Substitutions in an antibody Fv modelled against an Emticicia NUDIX hydrolase

The target was a NUDIX hydrolase from Emticicia, possibly a single domain of the protein.

Target sequence: MPIKTQEAALKFYGHQIRVRVCGICIENEQILLVCHKGIVNDNDVWLPPGGGVEDGEQLPNALAREFLEETGLEIRVGRFLFVSEFIHYPLHGVELYFEVKVVSGALRTGHDPEADHHLQVIKEVKWVPVKNREYVSEELYRKINNQDV

Starting Fv, heavy chain (HC) and light chain (LC): VH: QVQLVQSGAEVKKPGASVKVSCKASGYNFLAFQIHWVRQAPGQGLEWMGTIFIRYDATNYAQKFQGRVSMTRDTSTSTVYMELSSLRYEDTAVYYCARNMTGIIFNFGISPYNNLLYWGQGTLVTVSS VL: QSVLTQPASVSGSPGQSITISCTGTSSDVGGFDSVSWYQQHPGKAPKLMIYEDSKRASGVSSRFSGSKSGNTASLTISGLQAEDEADYYCFSELPYGKNVFGGGTKLTVL

Computed backbone of the complex, before any changes:
Amino acid sequence: MPIKTQEAALKFYGHQIRVRVCGICIENEQILLVCHKGIVNDNDVWLPPGGGVEDGEQLPNALAREFLEETGLEIRVGRFLFVSEFIHYPLHGVELYFEVKVVSGALRTGHDPEADHHLQVIKEVKWVPVKNREYVSEELYRKINNQDV
Amino acid sequence: QVQLVQSGAEVKKPGASVKVSCKASGYNFLAFQIHWVRQAPGQGLEWMGTIFIRYDATNYAQKFQGRVSMTRDTSTSTVYMELSSLRYEDTAVYYCARNMTGIIFNFGISPYNNLLYWGQGTLVTVSS
Amino acid sequence: QSVLTQPASVSGSPGQSITISCTGTSSDVGGFDSVSWYQQHPGKAPKLMIYEDSKRASGVSSRFSGSKSGNTASLTISGLQAEDEADYYCFSELPYGKNVFGGGTKLTVL
Repeated sequence: MPIKTQEAALKFYGHQIRVRVCGICIENEQILLVCHKGIVNDNDVWLPPGGGVEDGEQLPNALAREFLEETGLEIRVGRFLFVSEFIHYPLHGVELYFEVKVVSGALRTGHDPEADHHLQVIKEVKWVPVKNREYVSEELYRKINNQDV
Repeated sequence: QVQLVQSGAEVKKPGASVKVSCKASGYNFLAFQIHWVRQAPGQGLEWMGTIFIRYDATNYAQKFQGRVSMTRDTSTSTVYMELSSLRYEDTAVYYCARNMTGIIFNFGISPYNNLLYWGQGTLVTVSS
Repeated sequence: QSVLTQPASVSGSPGQSITISCTGTSSDVGGFDSVSWYQQHPGKAPKLMIYEDSKRASGVSSRFSGSKSGNTASLTISGLQAEDEADYYCFSELPYGKNVFGGGTKLTVL
């Protein structure tokens, strides 16, 4: 029954857990964060750089790729720190957090998205004091401290 | 300013289909989910389903499985809800609503379904 | 399966406090941990009043408060005013992405 087999395969892949990687980059008591505009109750939220892992892609390579795309920086991926899980049916994601260190590059500056009709809005990227609660949530701060980053 | 503007009222015969549009503006369309909620005359609110725009993923209430289709056009920031095989009891006002919090995977932030912004509603009347 | 049960109606006099209950049968009110409340005046779209059990939406009067204990969520309106006369719905996410409104409660201000 080829149709039943194909349907089973489609159902299996349609319920796959999505894997994302994120980098905790701390230098001089500052953490590198990316702005997500108006996402949480109409407020901006600042989160570590990261993104989805592509099929066949090693986790450190995915993180380096996403970090370069979002920040303009080349990094060295270090130790694993912690995991977080996101479940909002039918979406299911697992985010793996790694310590990262900057190797080279110049931090991407924000620019006016209205100046280019064909580009996605460029996310703002900032070094922020790790203790600055306007940018760093209590949960993020606690997880970073628990890992002695 | 967030706005959801829906298409106008429709009159349909039993067995037909209806497609209601919801044009979004004033926010990052890809980042949020849109819900559809209906209300039959004199009745309560009934959740029909959700579309997750970036992922083109849908989650339908079991009652509507097989009859409802939610789609989106990212070039016009518009969501569509199509209900097929219409019955008299499908006569209702149909609302689109945007969730308060978009999809963010970081730190296991799990957006609850809090319907913050609502369209004006679209009356669909099913009659002979 | 799980249904959110609200009283069909409640009433109160101006200045009084009233409470509208929303009861689930298992983890549906408390299970995935977020009840929201909507006010609807005749002919209007619903308006979010309370989210995440007890947080007020922006611009909502402090006369509105929410709470949850066990399988029951409550919306309390203090200092009742004529414009509070409306229908009120609780809403919650249930397991496996099921979302459900309560049956609604008509509030009459006497």

The site comprised strands bearing H36, V45, L47, F82, F86 and H88, loops around I39 to D42 and Y89 to P90, and helical residues E139, L140 and K143. The starting Fv engaged it mainly through CDR-H3, supported by CDR-H2. Numbering is sequential along each chain, and residues without HC or LC belong to the target. All structures and binding effects here were computed, and none was measured.

The first variant was HC F107L + N113D, both in CDR-H3. HC F107 had lain against L47, P48, F82, Y97 and L140, and HC N113 had hydrogen-bonded to H88. According to the structural model, the pair increased binding, and the variant became the parent sequence. The leucine kept L47, Y97 and L140, and the aspartate kept the H88 bond. Leucine may have fitted this hydrophobic patch more easily, though neither substitution was tried alone.

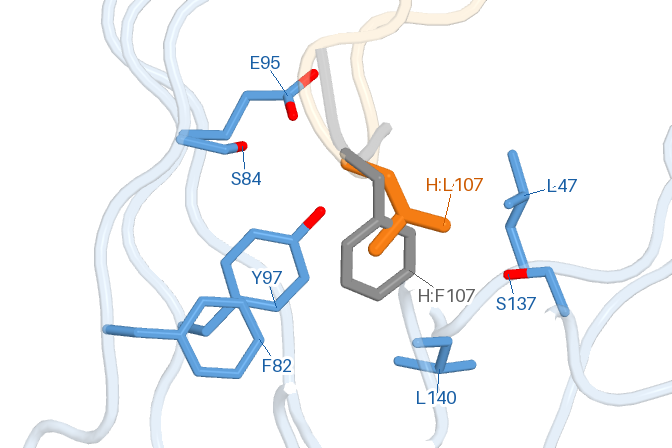
HC F107L near L47, Y97 and L140, with the old side chain gray, the new one orange and target residues blue. Only one of the repeated predictions is pictured each time, with dashes for its possible hydrogen bonds; the text follows the consensus of the predictions, so the two can differ.

In HC R54Q + Y55Q + L107T, the arginine had made no lasting contact, the CDR-H2 tyrosine had touched R18 and L91, and the leucine L47, Y97 and L140. The variant was predicted to be a worse binder. HC Q55 retained only L91, and HC T107 merely grazed its neighbours. Lost hydrophobic surface at either position could explain this.

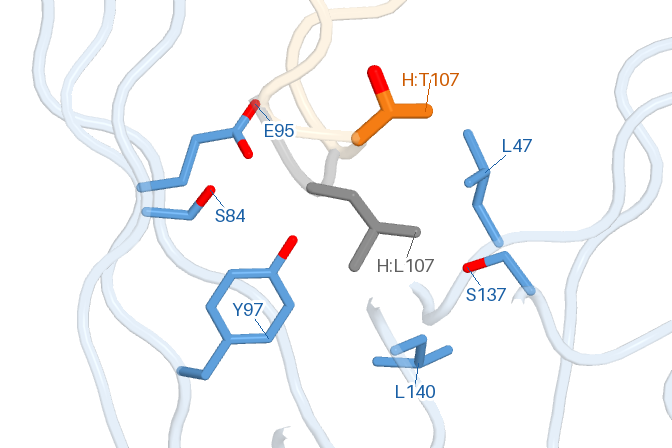
HC L107T near L47, Y97 and L140.

Next came HC R54K + A57I with LC E93R. HC R54 had no stable partner, HC A57 had brushed P90 and L91, and LC E93 had brushed H88. Predicted binding came out stronger than for the parent sequence, and all three were carried forward. HC I57 now rested on P90, while neither new basic residue held a steady contact. HC L107 also reached K143, although hydrogen bonds to S84 and I87 disappeared. Better coverage of the proline was a plausible but unisolated cause.

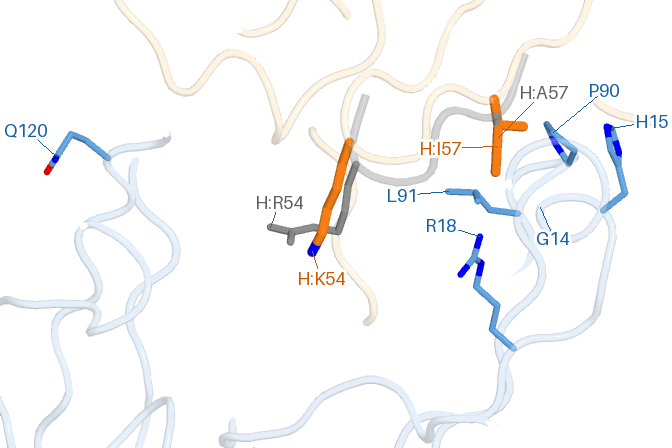
HC A57I and R54K, with R18, P90 and L91.

HC N106G removed a CDR-H3 side chain that had leaned on L47. The model flagged it as probably tighter, and it joined the parent sequence. The glycine only skimmed L47, F86 and E95, but HC I109 gained contact with F86. Glycine's small size and backbone freedom may have let the loop settle against the strands.

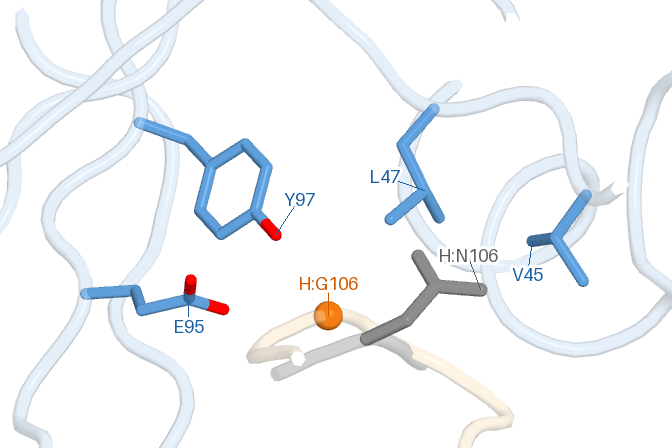
HC N106G near V45, L47 and E95.

HC I109T replaced the isoleucine lying on V45 and F86. According to the model, it greatly decreased binding. The threonine made only glancing contacts, and HC P111 left H88. A shorter, polar side chain probably covered this nonpolar surface poorly.

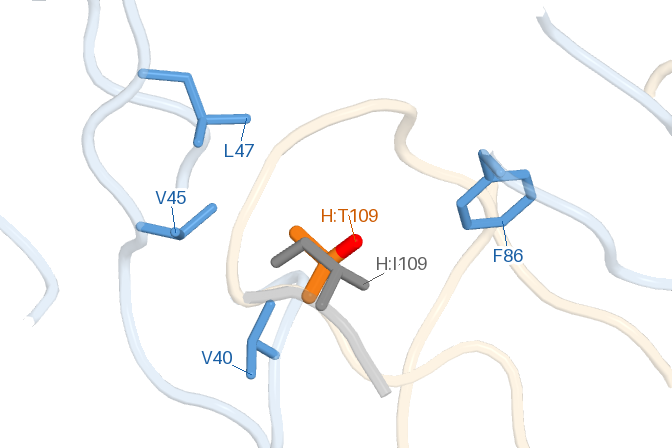
HC I109T among V40, V45, L47 and F86.

In HC N99H + L107E, the asparagine had scarcely reached H88, while the leucine had sat against F82, L140 and K143. The prediction was a much worse binder. The histidine remained marginal. The glutamate gained a salt bridge to K143 and a hydrogen bond to S84, but lay close to E139. Charge repulsion and the cost of placing a carboxylate in a hydrophobic patch may have outweighed those bonds.

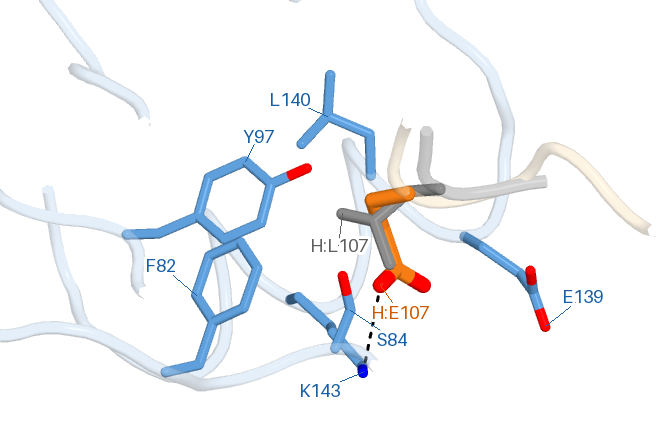
HC L107E with S84, E139, L140 and K143.

HC I57F + G106S changed the isoleucine on P90 and the glycine beside L47. Computed binding came out weaker than for the parent sequence. The phenylalanine added R18 and the serine met L47, but HC I109 lost F86. This suggested that a side chain at HC 106 disturbed the loop, although the phenylalanine could have contributed.

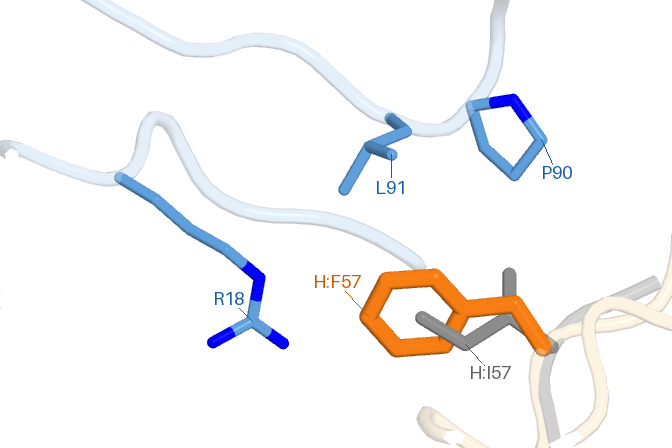
HC I57F beside R18, P90 and L91.

HC I104R + G108M + L116A altered three CDR-H3 residues. The isoleucine had contacted H36, I39 and L47, whereas the glycine had only approached E139, and the leucine N41 and D42. The variant was flagged as probably far looser. The pose shifted, and the arginine hydrogen-bonded to H36 but gave up I39 and L47. The methionine occupied F82, E139, L140 and K143, HC L107 lost F82, and the alanine had no steady partner. Lost nonpolar contact and crowding were both possible causes.

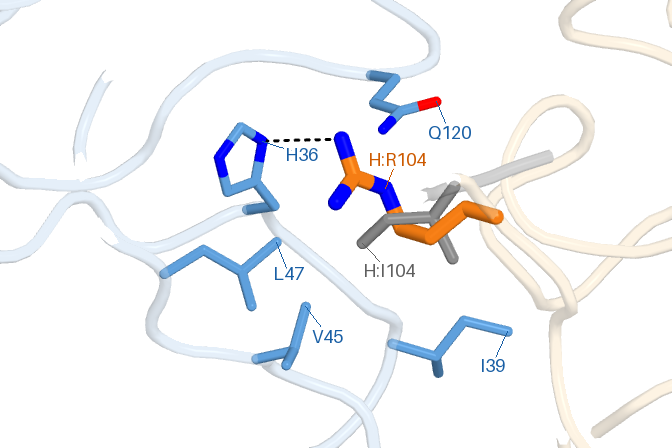
HC I104R near H36, I39 and L47.

Before HC K54R + I57V + L107F, the lysine had touched H117, the isoleucine P90, and the leucine F82, L140 and K143. The structural model indicated a large decrease in binding. The arginine moved to L10, the valine touched G14 and P90, and the phenylalanine spread onto S84, Y97 and E139. However, the pose shifted and contacts with N41 and D42 were lost. The ring's bulk may have displaced the Fv, though the other substitutions could share responsibility.

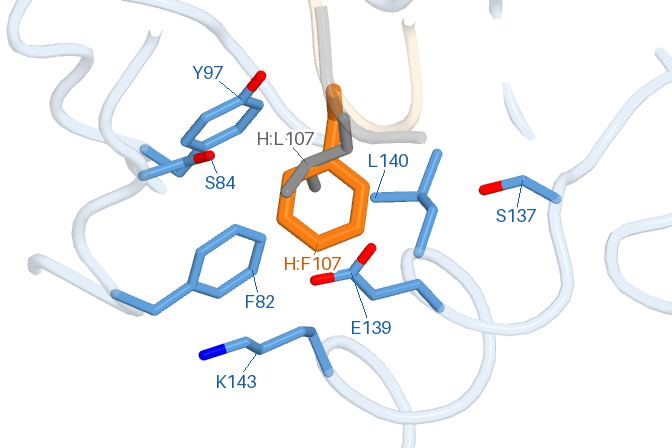
HC L107F with F82, Y97, L140 and K143.

HC M100P replaced a CDR-H3 methionine that had held N41 through packing and a backbone hydrogen bond. It was predicted to be a worse binder. The backbone bond survived and HC T101 gained bonds to N41, but the methionine's packing disappeared, as did the LC Y51 bond to N41 and the HC I109 contact with F86. The rigid proline may have reshaped the loop.

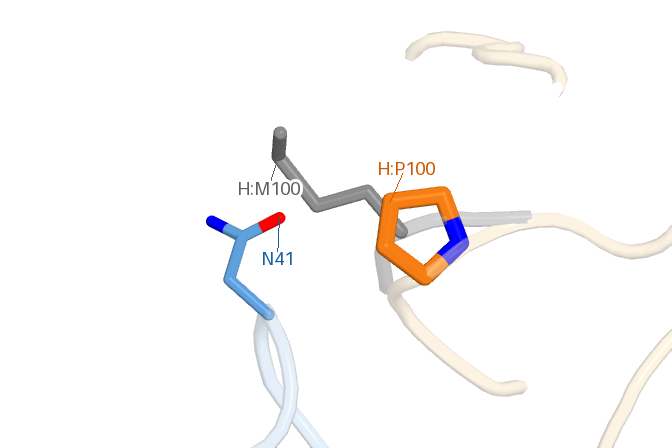
HC M100P beside N41.

HC A31G + I103V + G106L changed three lightly engaged residues, respectively near I39, near I39 and L91, and near L47, F86 and E95. Modelled binding came out far weaker. HC G31 stayed marginal, HC V103 met L91 and HC L106 met L47, but the pose shifted and HC I109 lost F86. That contact had also been absent with asparagine and serine at HC 106, suggesting little room there.

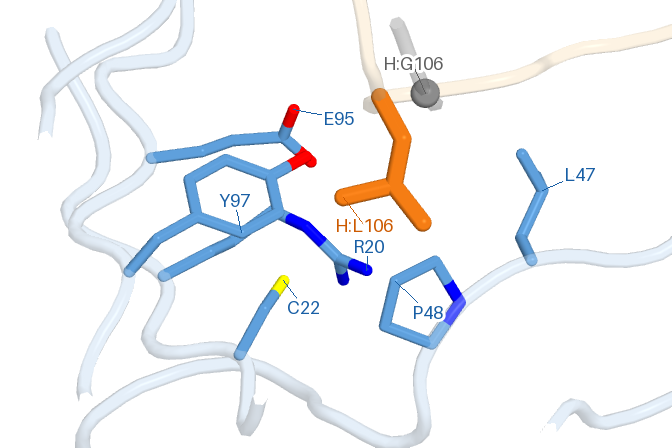
HC G106L near R20, L47, E95 and Y97.

HC S110K replaced a CDR-H3 serine with no persistent target contact. It was flagged as probably indistinguishable from the parent sequence and was not retained. The lysine also found no partner, presumably because it pointed away from the target.

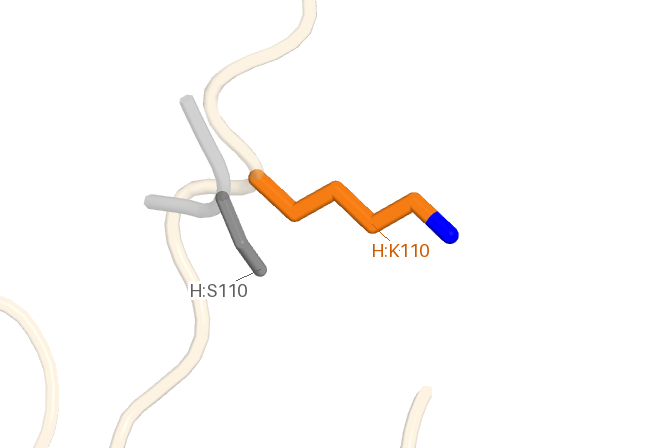
HC S110K, with no target residue close enough to be drawn.

In HC I109V + D113N + L116A, the isoleucine had covered V45 and F86, the aspartate had bonded to H88, and the leucine had grazed N41 and D42. According to the model, binding fell sharply. No reliable pose emerged, so contacts could not explain the result. Shortening HC 109 was a suspect, given the threonine variant, but was not isolated.

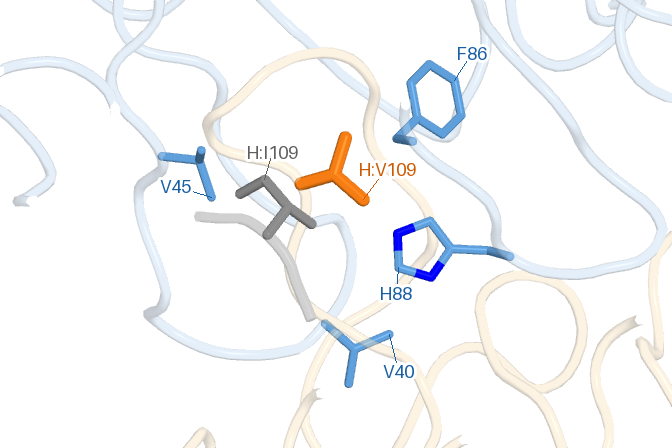
HC I109V with V40, V45, F86 and H88.

HC I104F replaced the isoleucine set among H36, I39 and L47. The prediction was a much worse binder. The ring retained H36 and L47 but, like arginine, lost I39. Hydrophobicity alone was evidently insufficient, and isoleucine's compact, branched shape probably mattered.

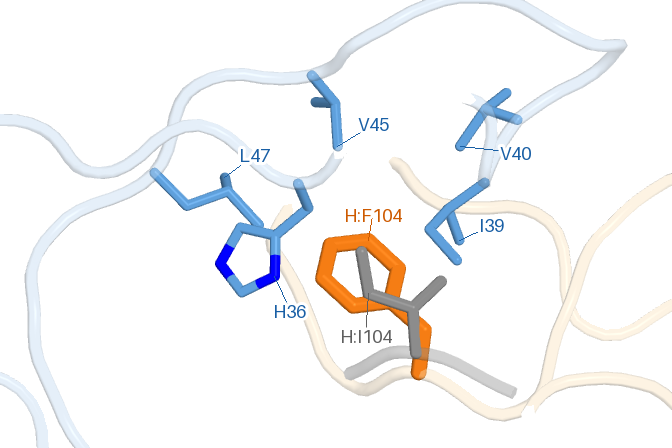
HC I104F among H36, I39 and L47.

HC L107I + LC Y96L changed the leucine on F82, L140 and K143 and the CDR-L3 tyrosine on Y89. Predicted binding came out about equal, and the parent sequence stood. The isoleucine kept those partners and added Y97 and E139, while LC L96 still touched Y89. Both positions seemed to tolerate these aliphatic replacements.

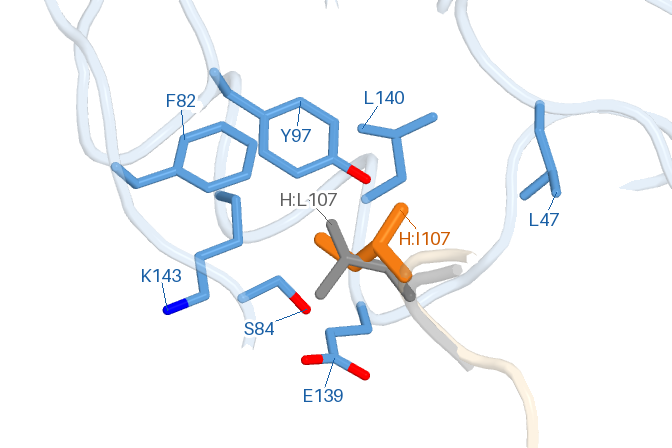
HC L107I with F82, Y97, L140 and K143.

The best design carried HC R54K + A57I + N106G + F107L + N113D and LC E93R. It was predicted to bind far better than the starting Fv, with a confidently modelled interface.

Final sequences: VH: QVQLVQSGAEVKKPGASVKVSCKASGYNFLAFQIHWVRQAPGQGLEWMGTIFIKYDITNYAQKFQGRVSMTRDTSTSTVYMELSSLRYEDTAVYYCARNMTGIIFGLGISPYDNLLYWGQGTLVTVSS VL: QSVLTQPASVSGSPGQSITISCTGTSSDVGGFDSVSWYQQHPGKAPKLMIYEDSKRASGVSSRFSGSKSGNTASLTISGLQAEDEADYYCFSRLPYGKNVFGGGTKLTVL

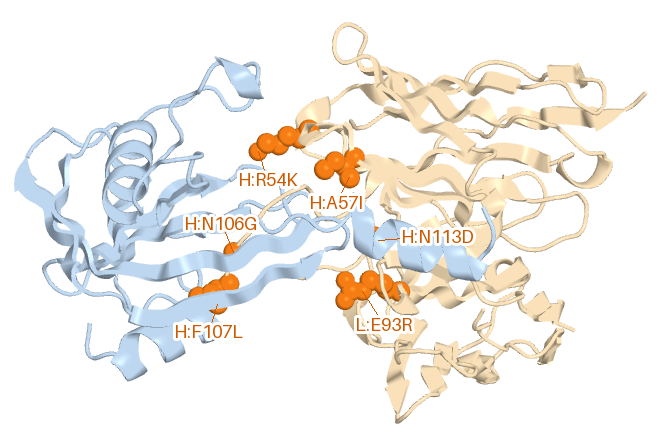
The final complex, with the target pale blue, the binder pale orange and side chains differing from the start as orange spheres.

Overall, the predictions favored a CDR-H3 with closely fitting aliphatic side chains: isoleucine at HC 104 against H36, I39 and L47, leucine or isoleucine at HC 107 against F82, L140 and K143, and isoleucine at HC 109 against V45 and F86. They preferred glycine at HC 106 and methionine over proline at HC 100. The best model also placed HC F105 on F86, HC I57 on P90, HC D113 at H88, and HC R98 and HC Y117 at D42, though their individual contributions were not established. The predictions argued against bulk at HC 104 or HC 106, a shorter or polar residue at HC 109, and polar, acidic or aromatic residues at HC 107, with several of these inferences resting on combined substitutions.